The target is the phage tail assembly chaperone protein (TAC) from the Terrabacteria group: MINDIRPKTITINLDRERHLKFDLNAFAELEEIYGDFETAMNEMTKGSIKAVRAILWAGLVHEDDSLTIKQVGSMTDMSNISYVVETISKAISEAMPKVDEKNA

The starting binder, a nanobody numbered sequentially along its chain: QVKLEESGGGSVQTGGSLRLTCAASGRTDSIAWMGWFRQAPGKEREFVSGIFMLDQETGYADSVKGRFTISRDNAKNTVDLQMNSLKPEDTAIYYCAALEIDLNRRPLEVETYWGQGTQVTVSS

In silico complex, binder last:
């Protein structure tokens, strides 16, 4: 029986240890800002720090709903951006089922 | 693959200026960020400056703010680092770096590419 459909959290060290999770609310928040999740992802891959910060924020709000994108922005800068993007990538992968793996 | 090639290094006296250029080639349409790091003898590599390719947000290490300016040419995959008011402490090998994010992979593939480095020497 394979029944683990819930996203796992990924630890990210920012101002303190925090835990990323891209749940349905995270996707809804990004949809509201960008129209859809794939647009937010496209903006990040094209080099938008605003998109990186919004995606990061959406993944943190499940644990701390008082965070704003501006506060999350103060936790990211050019010196840690590669680490932040890599960690976001891992968390998104945990939230999205693999394309070639389906329950029948 | 992304290849990075630095140019513009050399020797100048204190107070002088140099302009470094980094040219990216190969698979460049997924480059999200480009920037410069430097490494002096016996020290660890440190961040100098960077630019986000879409929104063009820039950042600088505190030690170079007000003296160095990073810019990019939108028509080309190049970034320049204008270095003014150079000090002996700026002597280092300067490395170009580029962050690639590949949207066509699951999980997203994130890769940092490095140039071979260019020497900057600032004499008293």
């Amino acid at each position: 029986m394979i029944n683990d459909i819930r996203p796992k959290t990924i630890t990210i060290n920012l101002d303190r240890e925090r835990h990323l999770k891209f749940d349905l609310n995270a996707f809804a928040e990004l949809e509201e800002i960008y129209g859809d999740f794939e647009t937010a992802m496209n903006e990040m891959t094209k080099g938008s720090i605003k998109a990186v910060r919004a995606i990061l924020w959406a993944g943190l709000v499940h644990e701390d709903d008082s965070l704003t994108i501006k506060q999350v922005g103060s936790m990211t800068d050019m010196s840690n951006i590669s680490y932040v993007v890599e960690t976001i990538s891992k968390a998104i992968s945990e939230a999205m089922p693999k394309v070639d793996e389906k329950n029948a | 693959q992304v290849k990075l090639e630095e140019s513009g290094g050399g020797s100048v006296q204190t107070g002088g200026s140099l302009r470094l250029t980094c040219a990216a080639s190969g698979r460049t349409d997924s480059i999200a960020w480009m920037g410069w790091f430097r490494q002096a003898p016996g020290k660890e590599r440190e961040f100098v400056s960077g630019i986000f390719m879409l929104d063009q947000e820039t950042g600088y290490a505190d030690s170079v703010k007000g003296r160095f300016t990073i810019s990019r040419d939108n028509a080309k995959n190049t970034v320049d680092l204008q270095m003014n008011s150079l000090k002996p402490e700026d002597t280092a090998i300067y490395y170009c770096a580029a962050l690639e994010i590949d949207l066509n992979r699951r999980p997203l593939e994130v890769e940092t590419y490095w140039g071979q480095g260019t020497q900057v020497t600032v004499s008293s």

Every structure and outcome here was computed, and none was measured.

The first round put asparagine in place of the binder's Asp55, leucine in place of Gly59 and phenylalanine in place of Arg106. Modeling suggested a large loss of affinity. No reliable binding arrangement emerged. Asp55 had hydrogen-bonded to the target's Ser48 and the backbone of Ile49 and Lys50, which asparagine may do less well.

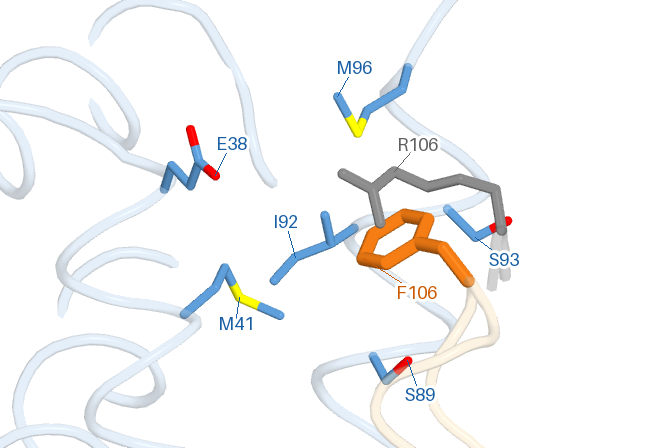
Phenylalanine in place of Arg106 near the target's Ser93 and Met96, with the old side chain gray, the new one orange and target residues blue. In every panel, a dashed line is a polar contact in that particular model; the discussion ignores those that don't recur across predictions.

With tyrosine in place of Phe52, leucine in place of Ile101 and serine in place of Arg106, the binder was predicted to bind far worse. It could not be placed convincingly. Phe52 had rested against the target's Gly47, Ile49, Met78 and Ile81, a greasy patch where a hydroxyl might be unwelcome.

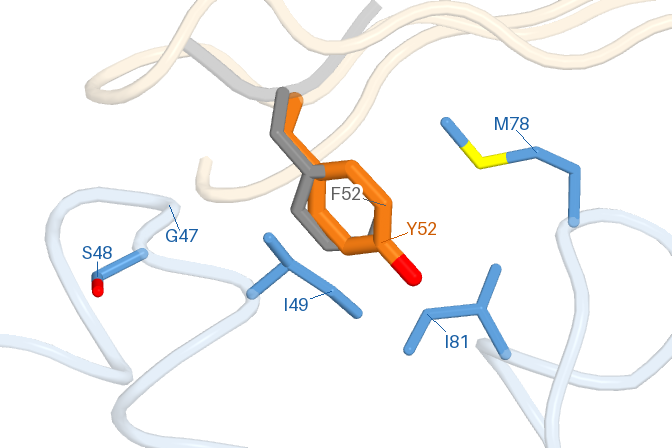
Tyrosine in place of Phe52, by the target's Ile49, Met78 and Ile81.

For asparagine in place of Phe52, aspartate in place of Gly59 and alanine in place of Leu108, computed binding strength shrank drastically. Its position was again uncertain. Two large nonpolar side chains had gone, and a charge had arrived near the target's Met78.

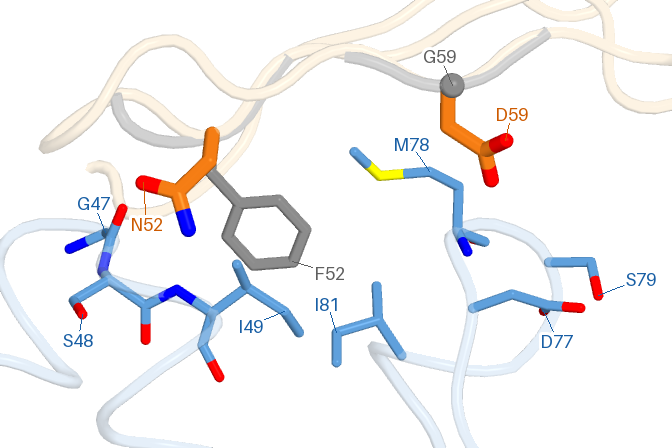
Asparagine in place of Phe52 and aspartate in place of Gly59, overlaid on the earlier pose by the target's Ile49 and Met78.

Modeling suggested that methionine in place of Phe52 and tryptophan in place of Leu103 raised affinity. Met52 kept the phenylalanine's partners and added the target's Ser48. Trp103 lay against the target's Phe37, Glu38 and Met41, where leucine had touched Met41 and Thr45. A flexible nonpolar chain and a broad ring may fit these surfaces better, though their shares could not be separated. This became the working design.

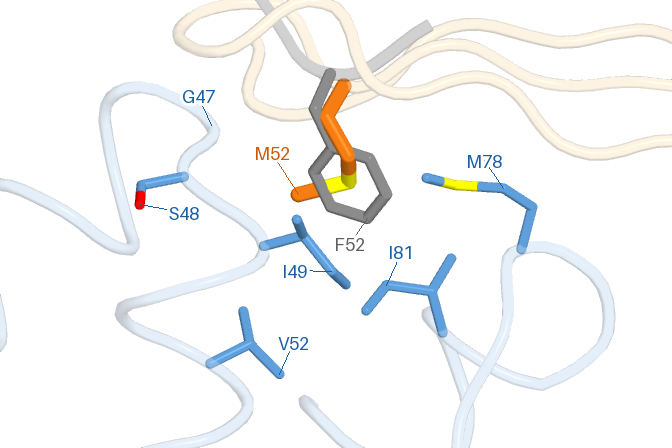
Methionine in place of Phe52, by the target's Ser48, Ile49, Met78 and Ile81.

Isoleucine in place of Leu54 with valine in place of Ile101 was predicted to bind far worse than the working design. Ile54 lost the backbone hydrogen bond to the target's Gly47. The shorter Val101 still touched the target's Thr45 but no longer reached Met44 or Val85.

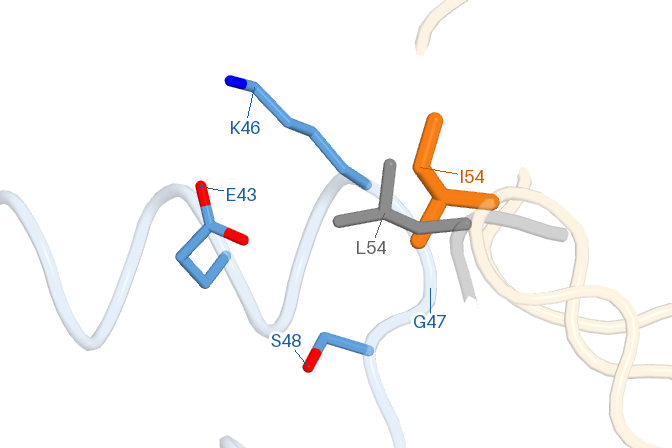
Isoleucine in place of Leu54, by the target's Lys46, Gly47 and Ser48.

With proline in place of both Gly50 and Glu57, and leucine in place of Pro107, predicted binding strength fell sharply. Both new prolines gained contact with the target's Met78, but Leu107 left Ser93, and the binder's Leu108 lost its backbone hydrogen bond to Ser89. The prolines may have strained the binder's backbone.

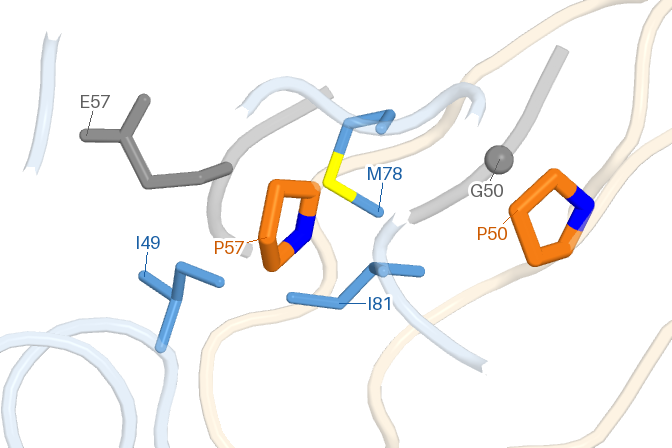
Proline in place of Glu57 and Gly50, by the target's Ile49, Met78 and Ile81.

The next round put threonine in place of Ala32, phenylalanine in place of Leu99 and methionine in place of Arg106, and modeled affinity declined. Thr32 bonded to the backbone of the target's Thr45, Phe99 kept its partners, and Met106 reached Ser93 and Met96. These gains were perhaps outweighed by the binder's Leu108 losing its bond to Ser89 and Val110 leaving Val85.

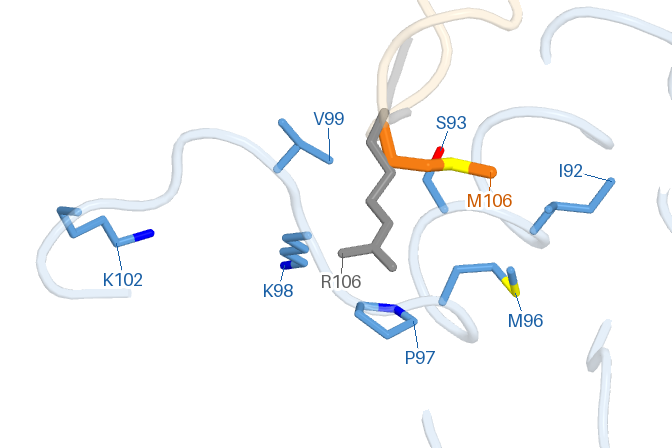
Methionine in place of Arg106, by the target's Ser93 and Met96.

According to the prediction, threonine in place of Leu54 with serine in place of Leu108 bound far worse. Thr54 added a hydrogen bond to the backbone of the target's Lys46 but gave up Ser48. Ser108 only grazed the target's Ser89, losing leucine's snug fit and backbone bond.

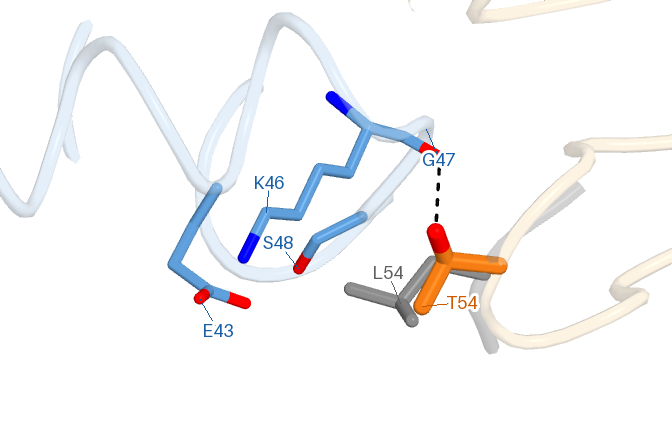
Threonine in place of Leu54, by the target's Lys46, Gly47 and Ser48.

For arginine in place of Gly50, lysine in place of Gly59 and glutamate in place of Leu108, computed binding strength dropped steeply. No trustworthy complex resulted. Both glycines had sat beside the target's nonpolar Met78, probably a poor setting for long, charged side chains.

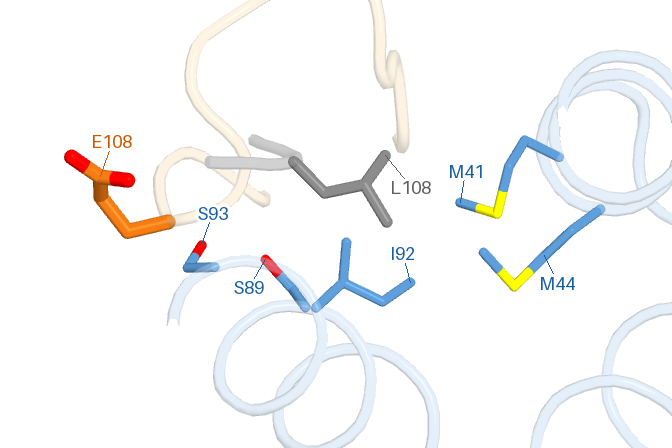
Glutamate in place of Leu108, overlaid on the earlier pose by the target's Met41, Met44 and Ser89.

Modeling suggested that glycine in place of Thr58, glutamine in place of Ile101 and isoleucine in place of Arg105 cost much affinity. Positions 58 and 105 stayed peripheral. Gln101 traded contact with the target's Met44, Thr45 and Val85 for a hydrogen bond to Ser89, probably a poor exchange on so nonpolar a surface.

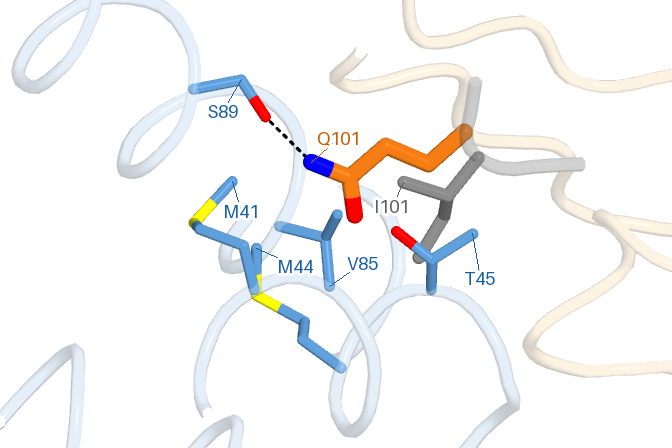
Glutamine in place of Ile101, by the target's Met44, Thr45, Val85 and Ser89.

Phenylalanine in place of Gly59 with aspartate in place of Arg106 was predicted to bind far worse. Phe59 met the target's Ile49 and Met78, and Asp106 bonded to Ser93. However, the binder's Trp33 left Ile81 and its Leu99 left Val85, hinting that the new ring displaced the binder.

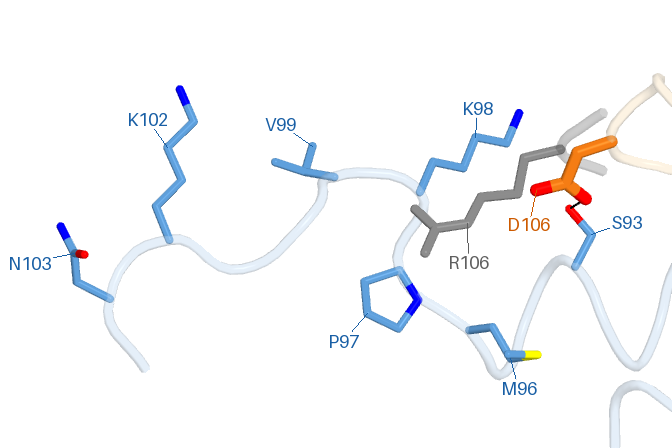
Aspartate in place of Arg106, by the target's Ser93 and Lys98.

With isoleucine in place of Gly59 and tyrosine in place of both Trp103 and Arg106, predicted binding strength shrank greatly. Ile59 touched the target's Met78, while Tyr103 moved from Phe37, Glu38 and Met41 to Thr45, leaving Met41 to Tyr106. The binder's Leu99 and Val110 both lost Val85, again suggesting a shifted fit.

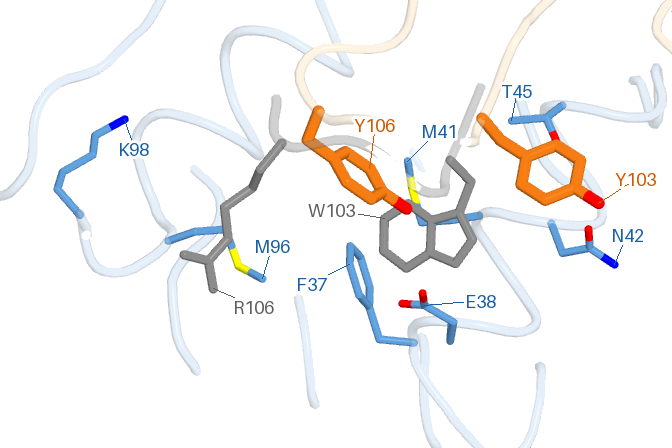
Tyrosine in place of Trp103 and Arg106, by the target's Phe37, Met41 and Thr45.

Modeling suggested that, with phenylalanine in place of Trp103 and glycine in place of Arg106, the binder roughly retained its affinity. Phe103 kept only the target's Met41, and position 106 had no lasting partner before or after. Tryptophan's wider reach thus seemed dispensable in this pairing, but the working design stayed unchanged.

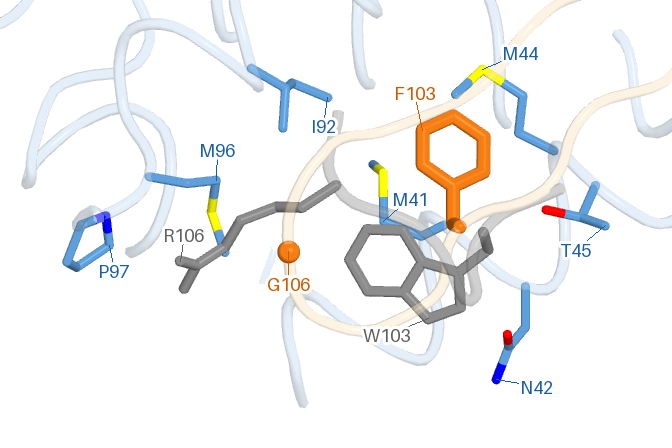
Phenylalanine in place of Trp103 and glycine in place of Arg106, by the target's Met41 and Met96.

Threonine in place of Leu54, with leucine in place of both Thr58 and Trp103, was predicted to bind far worse. Thr54 again gave up the target's Ser48, Leu58 stayed peripheral, and Leu103 slid off Met41 toward Asn42 and Thr45. Threonine, like isoleucine, branches close to the backbone, which may hinder the binder's loop at 54.

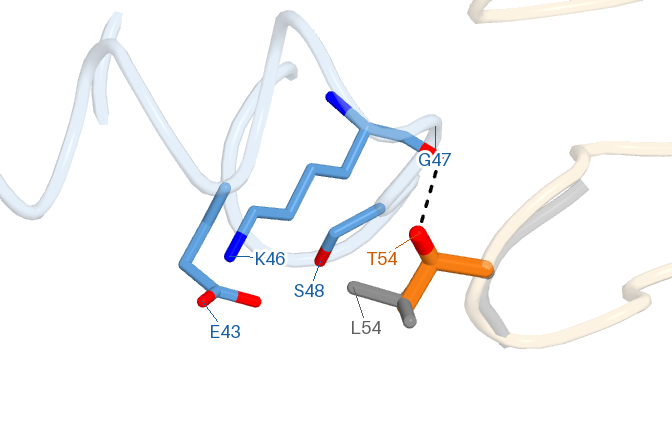
Threonine in place of Leu54, by the target's Glu43, Lys46, Gly47 and Ser48.

For alanine in place of Ser30, phenylalanine in place of Leu54 and glutamine in place of Leu108, computed binding strength decreased. Contacts at 30 and 54 were unchanged. Gln108 abandoned the target's Ser89 for a hydrogen bond to Ser93, making it the likeliest cause.

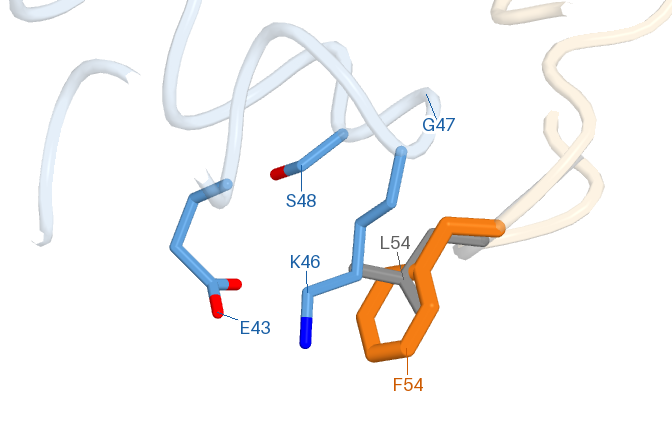
Phenylalanine in place of Leu54, by the target's Lys46, Gly47 and Ser48.

Modeling suggested that threonine in place of Ala32, isoleucine in place of Val110 and arginine in place of Thr112 lowered affinity. Thr32 again bonded to the target's Thr45, and Arg112 bonded to Ser82 and formed a salt bridge with Glu86. But Ile110 exchanged Val85 for Ser89, the binder's Ile101 left Met44, and its Leu108 lost the Ser89 bond. Exposed polar links apparently could not compensate.

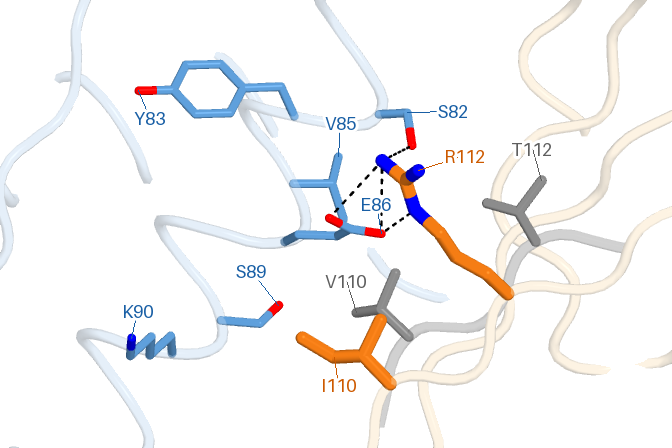
Isoleucine in place of Val110 and arginine in place of Thr112, by the target's Ser82, Val85 and Glu86.

With glutamate in place of Ala32, arginine in place of Pro107 and asparagine in place of Leu108, the binder was predicted to bind far worse. It found no dependable placement. Pro107 and Leu108 had rested on the target's Ser93 and Ser89, and polar substitutes may have unsettled that loop.

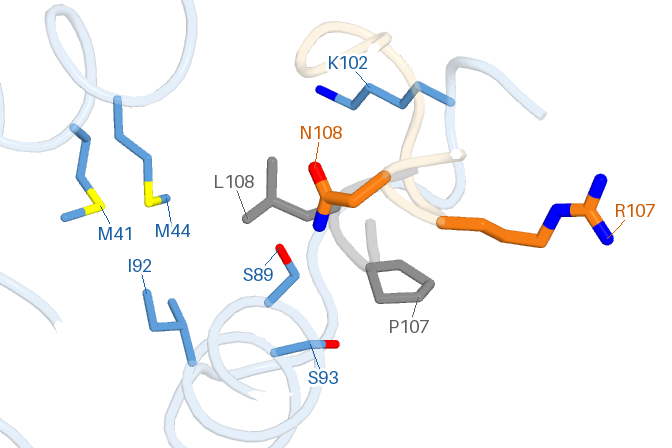
Asparagine in place of Leu108 and arginine in place of Pro107, by the target's Ser89 and Ser93.

For phenylalanine in place of Trp33, glycine in place of Leu54 and aspartate in place of Thr112, computed binding strength grew. Phe33 touched the target's Met78 as well as Ile81. Gly54 lost leucine's side-chain contacts but kept both backbone bonds, to the target's Lys46 and Gly47, suggesting that the backbone matters most here. Asp112 bonded to the target's Ser82, despite lying near the like-charged Glu86. All three were carried into the working design.

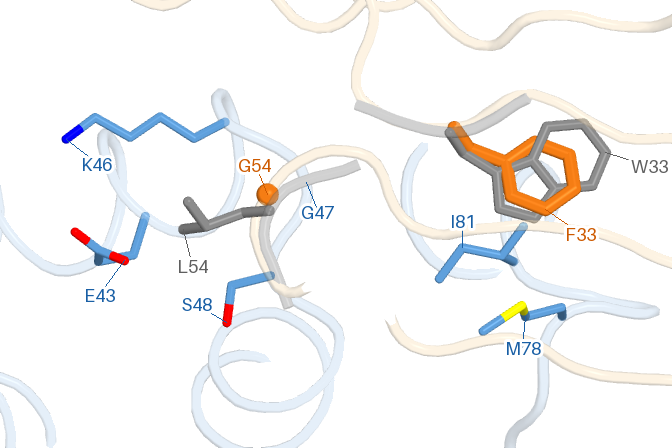
Glycine in place of Leu54 and phenylalanine in place of Trp33, by the target's Lys46, Gly47, Met78 and Ile81.

Modeling suggested that arginine in place of Asp102, glycine in place of Arg106 and proline in place of Val110 raised affinity. Neither Arg102 nor Gly106 engaged the target appreciably. Pro110 kept the target's Val85 and Glu86 and added Ser89, while the binder's Leu108 reached Met41. Its Trp103 lost a hydrogen bond to Glu38, but Asp112 no longer crowded Glu86. Proline may have steadied the loop, though no variant isolated it. All three were kept.

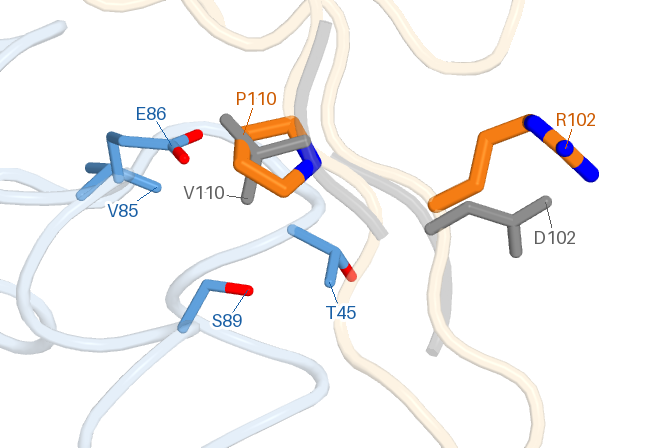
Proline in place of Val110 and arginine in place of Asp102, by the target's Thr45, Val85, Glu86 and Ser89.

That variant was the best overall, with a confidently modeled interface and far stronger predicted binding than the start: QVKLEESGGGSVQTGGSLRLTCAASGRTDSIAFMGWFRQAPGKEREFVSGIMMGDQETGYADSVKGRFTISRDNAKNTVDLQMNSLKPEDTAIYYCAALEIRWNRGPLEPEDYWGQGTQVTVSS

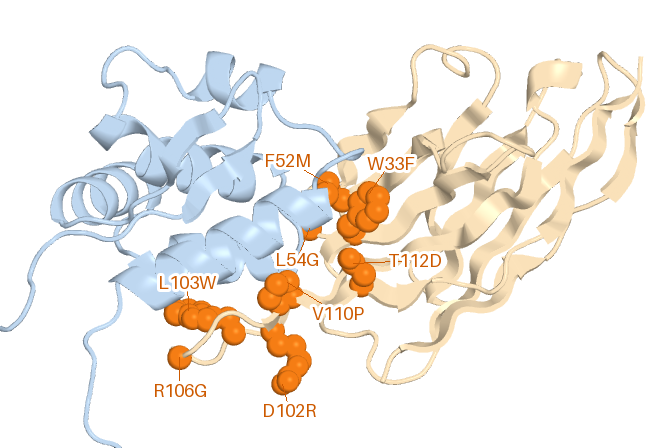
The final complex, with the target pale blue, the binder pale orange and side chains that differ from the start as orange spheres.

The predictions favored a binder that covered two nonpolar patches and paired with the target loop between them. The target's Ile49, Met78 and Ile81 suited hydrophobic side chains, supplied by the binder's Phe33, Phe47 and Met52. The target's Met41, Met44, Thr45, Val85 and Ser89 suited Leu99, Ile101, Leu108, Pro110 and tryptophan or phenylalanine at 103. The target's loop from Lys46 to Ile49 called for hydrogen bonds, from the backbone of Gly54 and from Asp55. At the edges, the binder's Arg105 formed a salt bridge with Glu38 and its Asp112 bonded to Ser82, while position 106 needed no side chain.

Because replacements always came in groups, the cautions are inferences. The predictions disfavored variants with polar groups at the binder's 52, anything but glycine at 50 or 59, branching next to the backbone at 54, or any departure from Ile101 or Leu108. New hydrogen bonds and salt bridges did not appear to repay lost contact with the target's Met44, Val85 or Ser89.